The target is the SGNH hydrolase-type esterase domain-containing protein from Pisolithus orientalis.

Target sequence: MRSAQIFAMQHQQLHVPKVQLLTIWFGANDAAPFPNRQHVPRDQYRENLEHLVNMVRSPTSPYYSPSTRIILITPPPVNSHQRQDRNFDATKSYAEAVNELGTALAIPVADVWAAMWDASGRDERALEKFLHDGLHLNEAGYEVVYNLIMKIIEEKYPEIHYDRLETVFPPYWANVEVE

Starting binder: MRELLEKALEVAFLAASEISADSDDDDDDIIFTLSDGDSDDDDREIDVTVITAKGVKTFTVRE

Here is the predicted structure of the unmutated complex.
Amino acid sequence: MRSAQIFAMQHQQLHVPKVQLLTIWFGANDAAPFPNRQHVPRDQYRENLEHLVNMVRSPTSPYYSPSTRIILITPPPVNSHQRQDRNFDATKSYAEAVNELGTALAIPVADVWAAMWDASGRDERALEKFLHDGLHLNEAGYEVVYNLIMKIIEEKYPEIHYDRLETVFPPYWANVEVE
Amino acid sequence: MRELLEKALEVAFLAASEISADSDDDDDDIIFTLSDGDSDDDDREIDVTVITAKGVKTFTVRE
Repeated sequence: MRSAQIFAMQHQQLHVPKVQLLTIWFGANDAAPFPNRQHVPRDQYRENLEHLVNMVRSPTSPYYSPSTRIILITPPPVNSHQRQDRNFDATKSYAEAVNELGTALAIPVADVWAAMWDASGRDERALEKFLHDGLHLNEAGYEVVYNLIMKIIEEKYPEIHYDRLETVFPPYWANVEVE
Repeated sequence: MRELLEKALEVAFLAASEISADSDDDDDDIIFTLSDGDSDDDDREIDVTVITAKGVKTFTVRE
């Protein structure tokens, strides 16, 4: 029902807004080791991301949006010392899959995994400066994400008017309206 | 998972259209983020965050 509704709007040119940027950020749960029900095998994870990109870029897709720019975002590193249900090496491998896909599709990748790992001094326990429970980002973690995305926009998509993005990916000191 | 990703994209475009329909402006600054939901449980969730000149809205999609 909804897919047909969106398709009809796009083809009849009824009030359909132009999307400037799509950021895609998956992997933290996909990489959770079996038997976690959220686990997705690495090859399938890569295929799922490629499918999502193709849904936006393929002229035969009901979601075709050729002017929409795309950024892929790697899953952050996990702190296995705080969470027994995650695996540091597994998440690293899934972040690598995103980098490989970005290269294959010529899509910029915001490598949050590498940036946080380097900023932690490459010490898994030190990831607590970016993760409040070993998996979910705190405000400092979101600042890393924001800075990476802004750098890509400035280098690859300078035509995007990004002065409103500060209210979306807030640095530690900013207020954000949500919902 | 593939079906959930399709739903999330559908929600993103529909939500952006509904937000823009409440405005006489030409809103060219629409940005989506599709990301994992905030849940540790077994059920998979996707957050759809839609950013416009009027603000930020987040929708949660689940199977």

Every structure and binding effect described here comes from computational prediction rather than laboratory measurement.

## Variant 1

The sequence containing L5Q + D28L is predicted to bind more tightly than the start and becomes the incumbent. In the binder's first helix, Q5 keeps leucine's contact with target F26 and trades target N48 for L52. Loop position 28 only grazes target K18 either way, so the contacts offer no clear explanation.

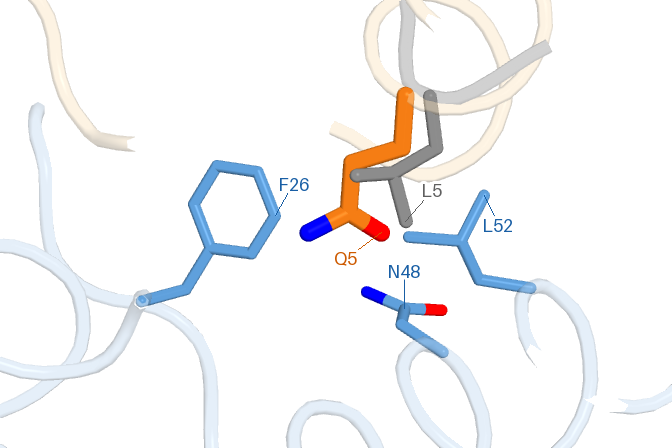
L5Q, with the old side chain gray, the new one orange, and target F26, N48 and L52 blue. The close-ups each come from a single predicted structure, whose polar contacts are dashed; some don't hold up in repeat predictions, and the text doesn't count them.

## Variant 2

Relative to the incumbent, L14Y + S35F is predicted to disfavor complex formation. On the binder's first strand, F35 gains contact with target W25 and Y172. However, helix residue L14 rested against target R2 and I6, whereas tyrosine merely brushes target M9. The lost helix packing may outweigh the gain.

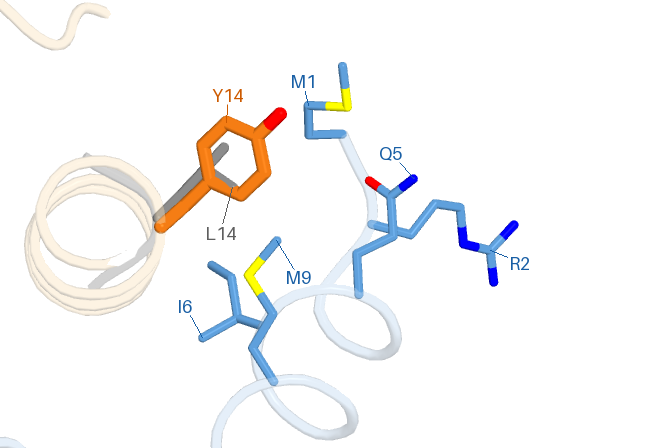
L14Y with target R2, I6 and M9.

## Variant 3

D36P + K57A probably impairs predicted recognition of the target. Strand residue D36 lay against target N29, near the like-charged D30; proline contacts target F26 instead. It removes that repulsion but also a backbone hydrogen-bond donor. Position 57 makes no lasting contact, and neither edit is isolated.

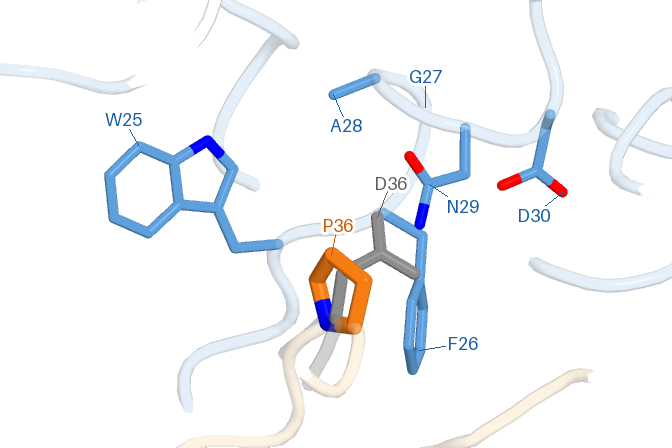
D36P with target F26, N29 and D30.

## Variant 4

With A16M + D36L + V56F, predicted affinity worsens. All three gain hydrophobic contacts: helix residue M16 with target V19, L36 with target F26, and third-strand F56 with target P170. Yet the binder shifts and its helix loses contacts, suggesting the added bulk fits poorly.

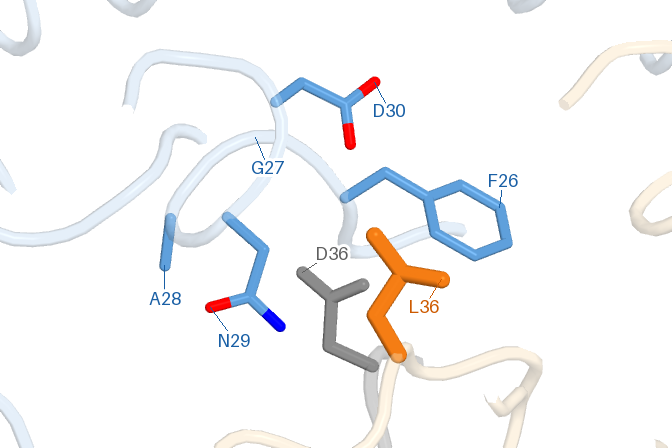
D36L with target F26, N29 and D30.

## Variant 5

Taken together, F32L + S39N + A53G appears to favor modelled binding and is carried forward. Like phenylalanine, L32 touches target V19 and hydrogen-bonds through its backbone to target L21 and T23. The two loop edits make only glancing contacts. Binder D36 gains target F26 and a hydrogen bond to G27, so the strand may sit better.

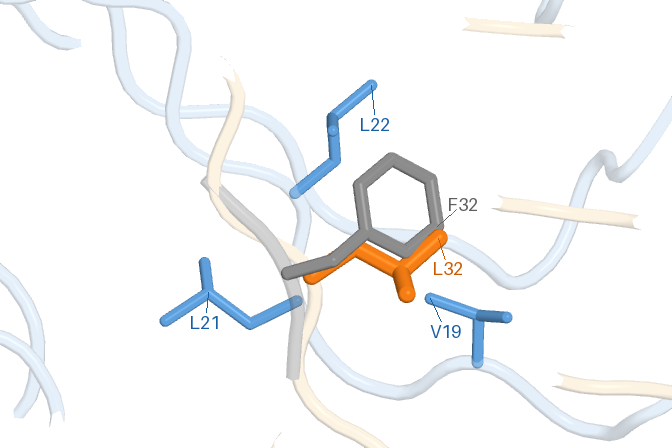
F32L with target V19, L21 and L22.

## Variant 6

The sequence containing R2K + I30Y + T33W + S35V is predicted to bind more loosely. Along the strand, Y30 adds target K18 and V35 settles against target W25. W33 trades a hydrogen bond to target T23 for a broad hydrophobic patch including W25 and F169, while helix residue K2 loses arginine's hydrogen bond to target N48. More contact need not mean a better fit.

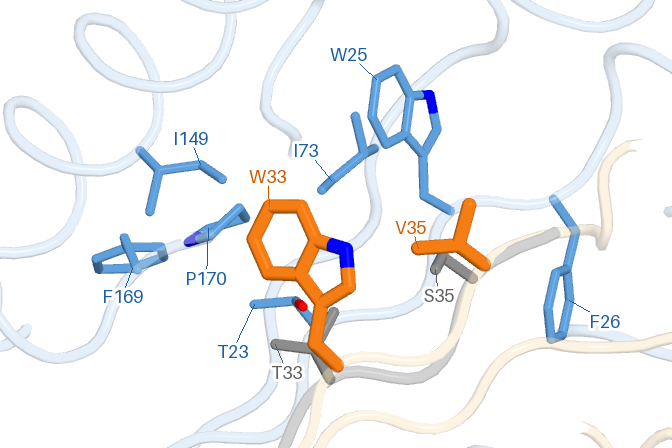
T33W + S35V with target T23, W25 and F169.

## Variant 7

Relative to the incumbent, D27E + V56K leaves predicted complex formation about the same and is not kept. Loop position 27 has no lasting target contact either way, and K56 only skims target P170, P171 and A174. Both seem peripheral here.

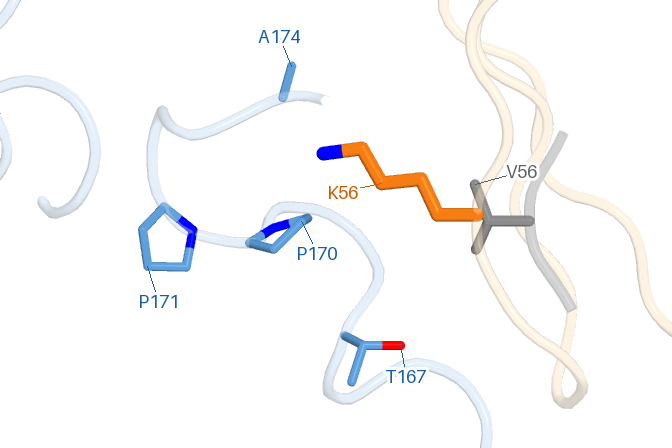
V56K with target P170, P171 and A174.

## Variant 8

F13Y + L14V + S35W + G53E probably leaves predicted recognition intact, and the incumbent stays. Helix residue Y13 retains target Y63 but exchanges V19 and S65 for P17. V14 reaches target F7, W35 meets target W25 and P170, and E53 still grazes target R164. Gains and losses may cancel.

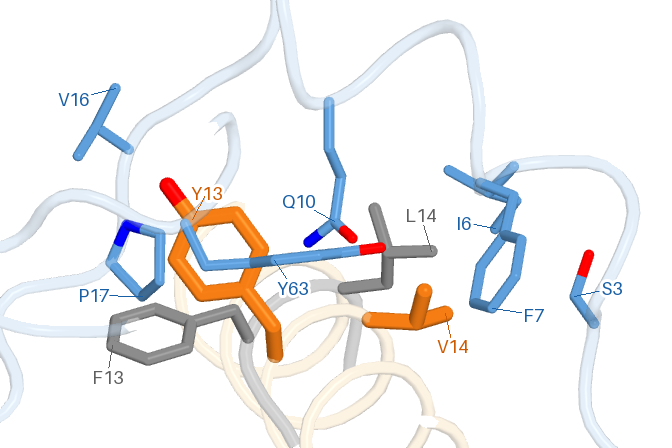
F13Y + L14V with target F7, P17 and Y63.

## Variant 9

With Q5Y + E6L + I30R + N39D, predicted affinity worsens sharply. Y5 adds target N48, and D39 forms salt bridges with target R83 and R86, although near target D85. Meanwhile, L6 loses glutamate's hydrogen bond to target H51, and R30 leaves hydrophobic target V19 for P17 and K18. Either loss could matter.

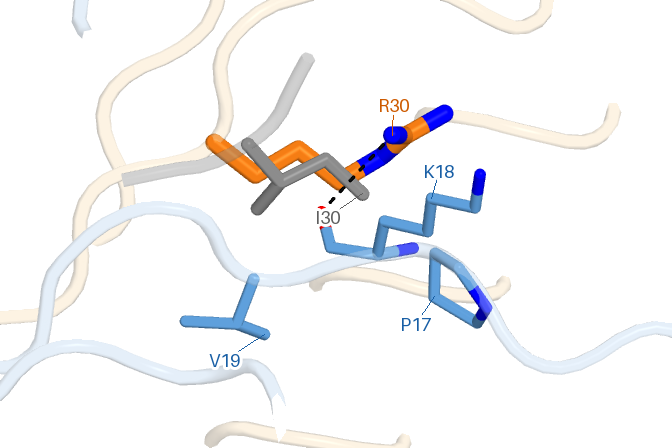
I30R with target P17, K18 and V19.

## Variant 10

As a group, R2L + T33N + R44L appears neutral for modelled binding and is not kept. L2 replaces a hydrogen bond to target N48 with packing, and N33 preserves the bond to target T23. Loop residue L44 gives up arginine's bonds to the backbone of target R37, Q38 and H39. Those bonds seem dispensable, though the binder also shifts.

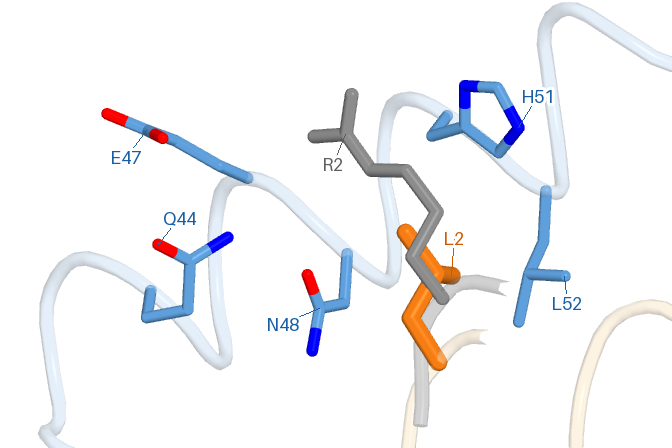
R2L with target N48, H51 and L52.

## Variant 11

The sequence containing L9A + E10R + A16L + R44K is predicted to bind far more loosely. L9 lay against target L52, M55 and V56; alanine reaches only M55, plausibly leaving a hydrophobic gap. R10 loses target M9, and L16 adds target V19. K44 loses arginine's hydrogen bonds, but variant 10 tolerates that loss.

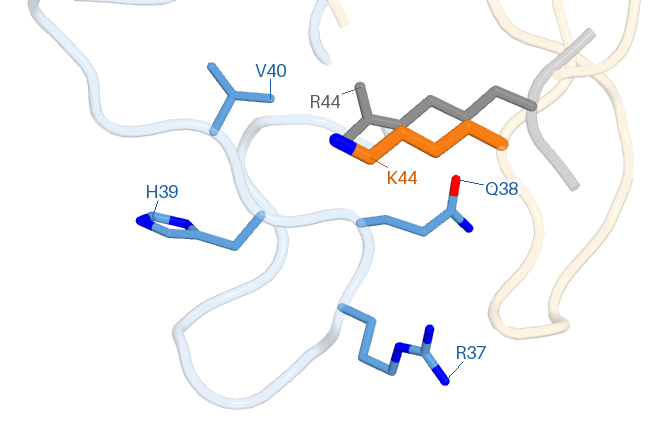
R44K with target R37, Q38 and H39.

## Variant 12

Relative to the incumbent, F13H + L14A + E18L + S35K is predicted to strongly disfavor complex formation. F13 covered target V19, Y63 and S65; the smaller, more polar histidine holds none of them, and the binder shifts. Positions 14, 18 and 35 have little contact before or after, making F13H the likeliest cause.

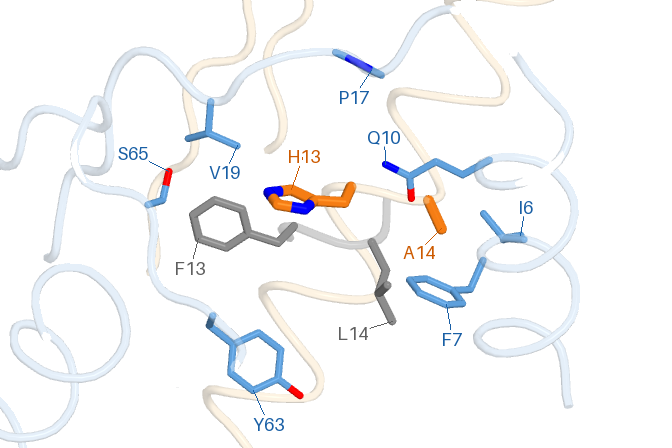
F13H + L14A with target V19, Y63 and S65.

## Variant 13

R2E + E6P + L32V + L34Y probably impairs predicted recognition severely. E2 and P6 lose the helix's hydrogen bonds to target N48 and H51, and proline may distort the helix itself. V32 and Y34 preserve strand pairing, but V32 gains target L22 while Y34 trades it for target I24 and L52. The binder shifts, and no single cause is isolated.

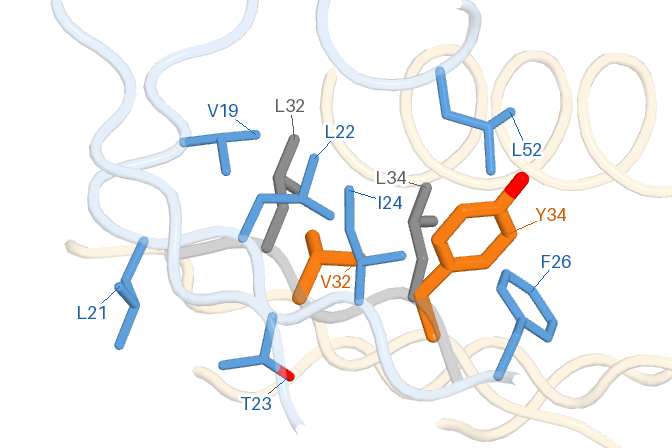
L34Y + L32V with target V19, L22, I24 and L52.

## Variant 14

With Q5E + L32K, predicted affinity worsens sharply. E5 loses target L52 and places a negative charge near target D30. K32 keeps its backbone bonds but brings a charge beside hydrophobic target V19. The binder shifts, and either charge may be responsible.

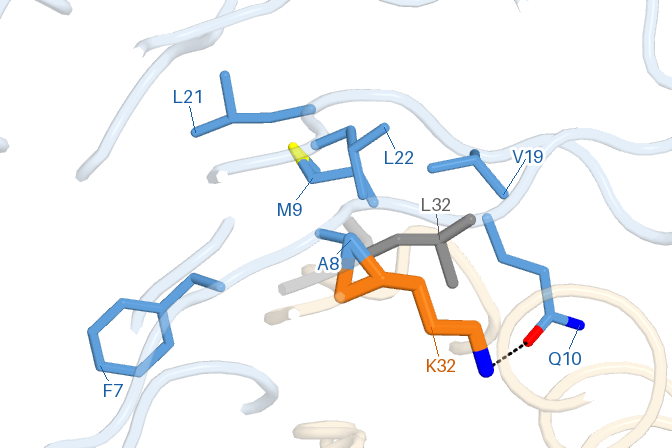
L32K with target V19, L21 and L22.

## Variant 15

Taken together, L14D + D36P appears neutral for modelled binding, so the incumbent remains. D14, previously a leucine without lasting contact, brushes target Y63. P36 loses hydrogen bonds to target W25 and G27, perhaps offset by removing repulsion from target D30. Compared with variant 3, this suggests proline's effect depends on the accompanying sequence.

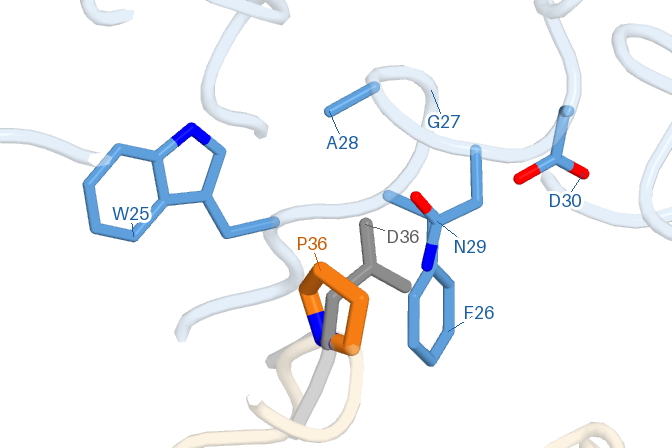
D36P with target W25, G27 and D30.

## Variant 16

The sequence containing D29E + I30F + S35Q + R44P is predicted to bind more tightly and becomes the incumbent. F30 retains target V19, adds P17 and K18, and extends backbone pairing to K18. Q35 rests against target W25. E29 loses its hydrogen bond to target Q20 and salt bridge to R164, while P44 keeps only packing with target Q38. The binder shifts; better strand packing may outweigh the polar losses.

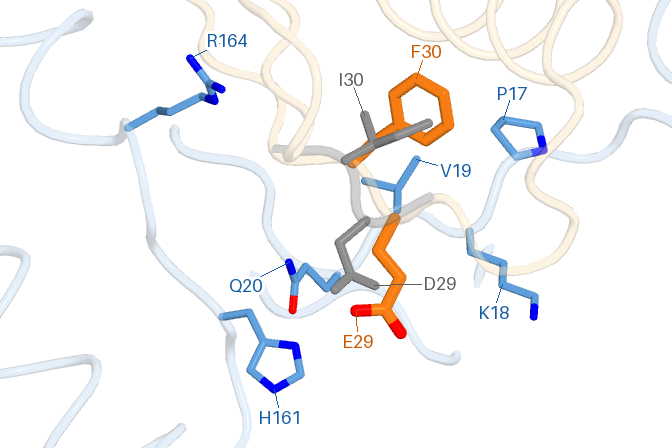
I30F + D29E with target P17, K18, V19, Q20 and R164.

## The final design

Variant 16 is the best overall, with much stronger predicted binding than the start and a confidently modelled interface. It carries L5Q + D28L + D29E + I30F + F32L + S35Q + S39N + R44P + A53G.

Final binder: MRELQEKALEVAFLAASEISADSDDDDLEFILTLQDGDNDDDDPEIDVTVITGKGVKTFTVRE

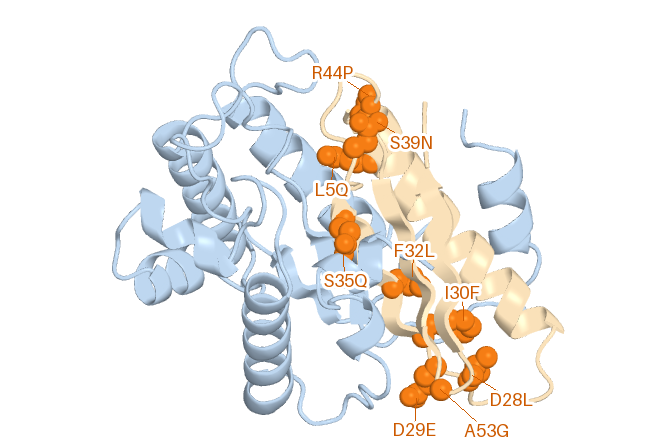
The final complex, with the target pale blue, the binder pale orange and changed side chains as orange spheres.

## What this target wants

Because edits come in groups, individual preferences remain inferences. The predictions favor a binder strand pairing with the target backbone from K18 to W25, with hydrophobic F30 and L32 beside target V19, and L34 against target L22 and F26.

On the binder helix, they favor leucine at 9 against target L52, M55 and V56, a large aromatic at 13, uncharged glutamine at 5, and hydrogen bonding from E6 to target H51. Binder positions 2, 14 and 44 look more tolerant.

The predictions discourage shrinking L9, placing histidine at 13 or proline at 6, and introducing charges at 5, 30 or 32. Added bulk or salt bridges bring no dependable predicted benefit.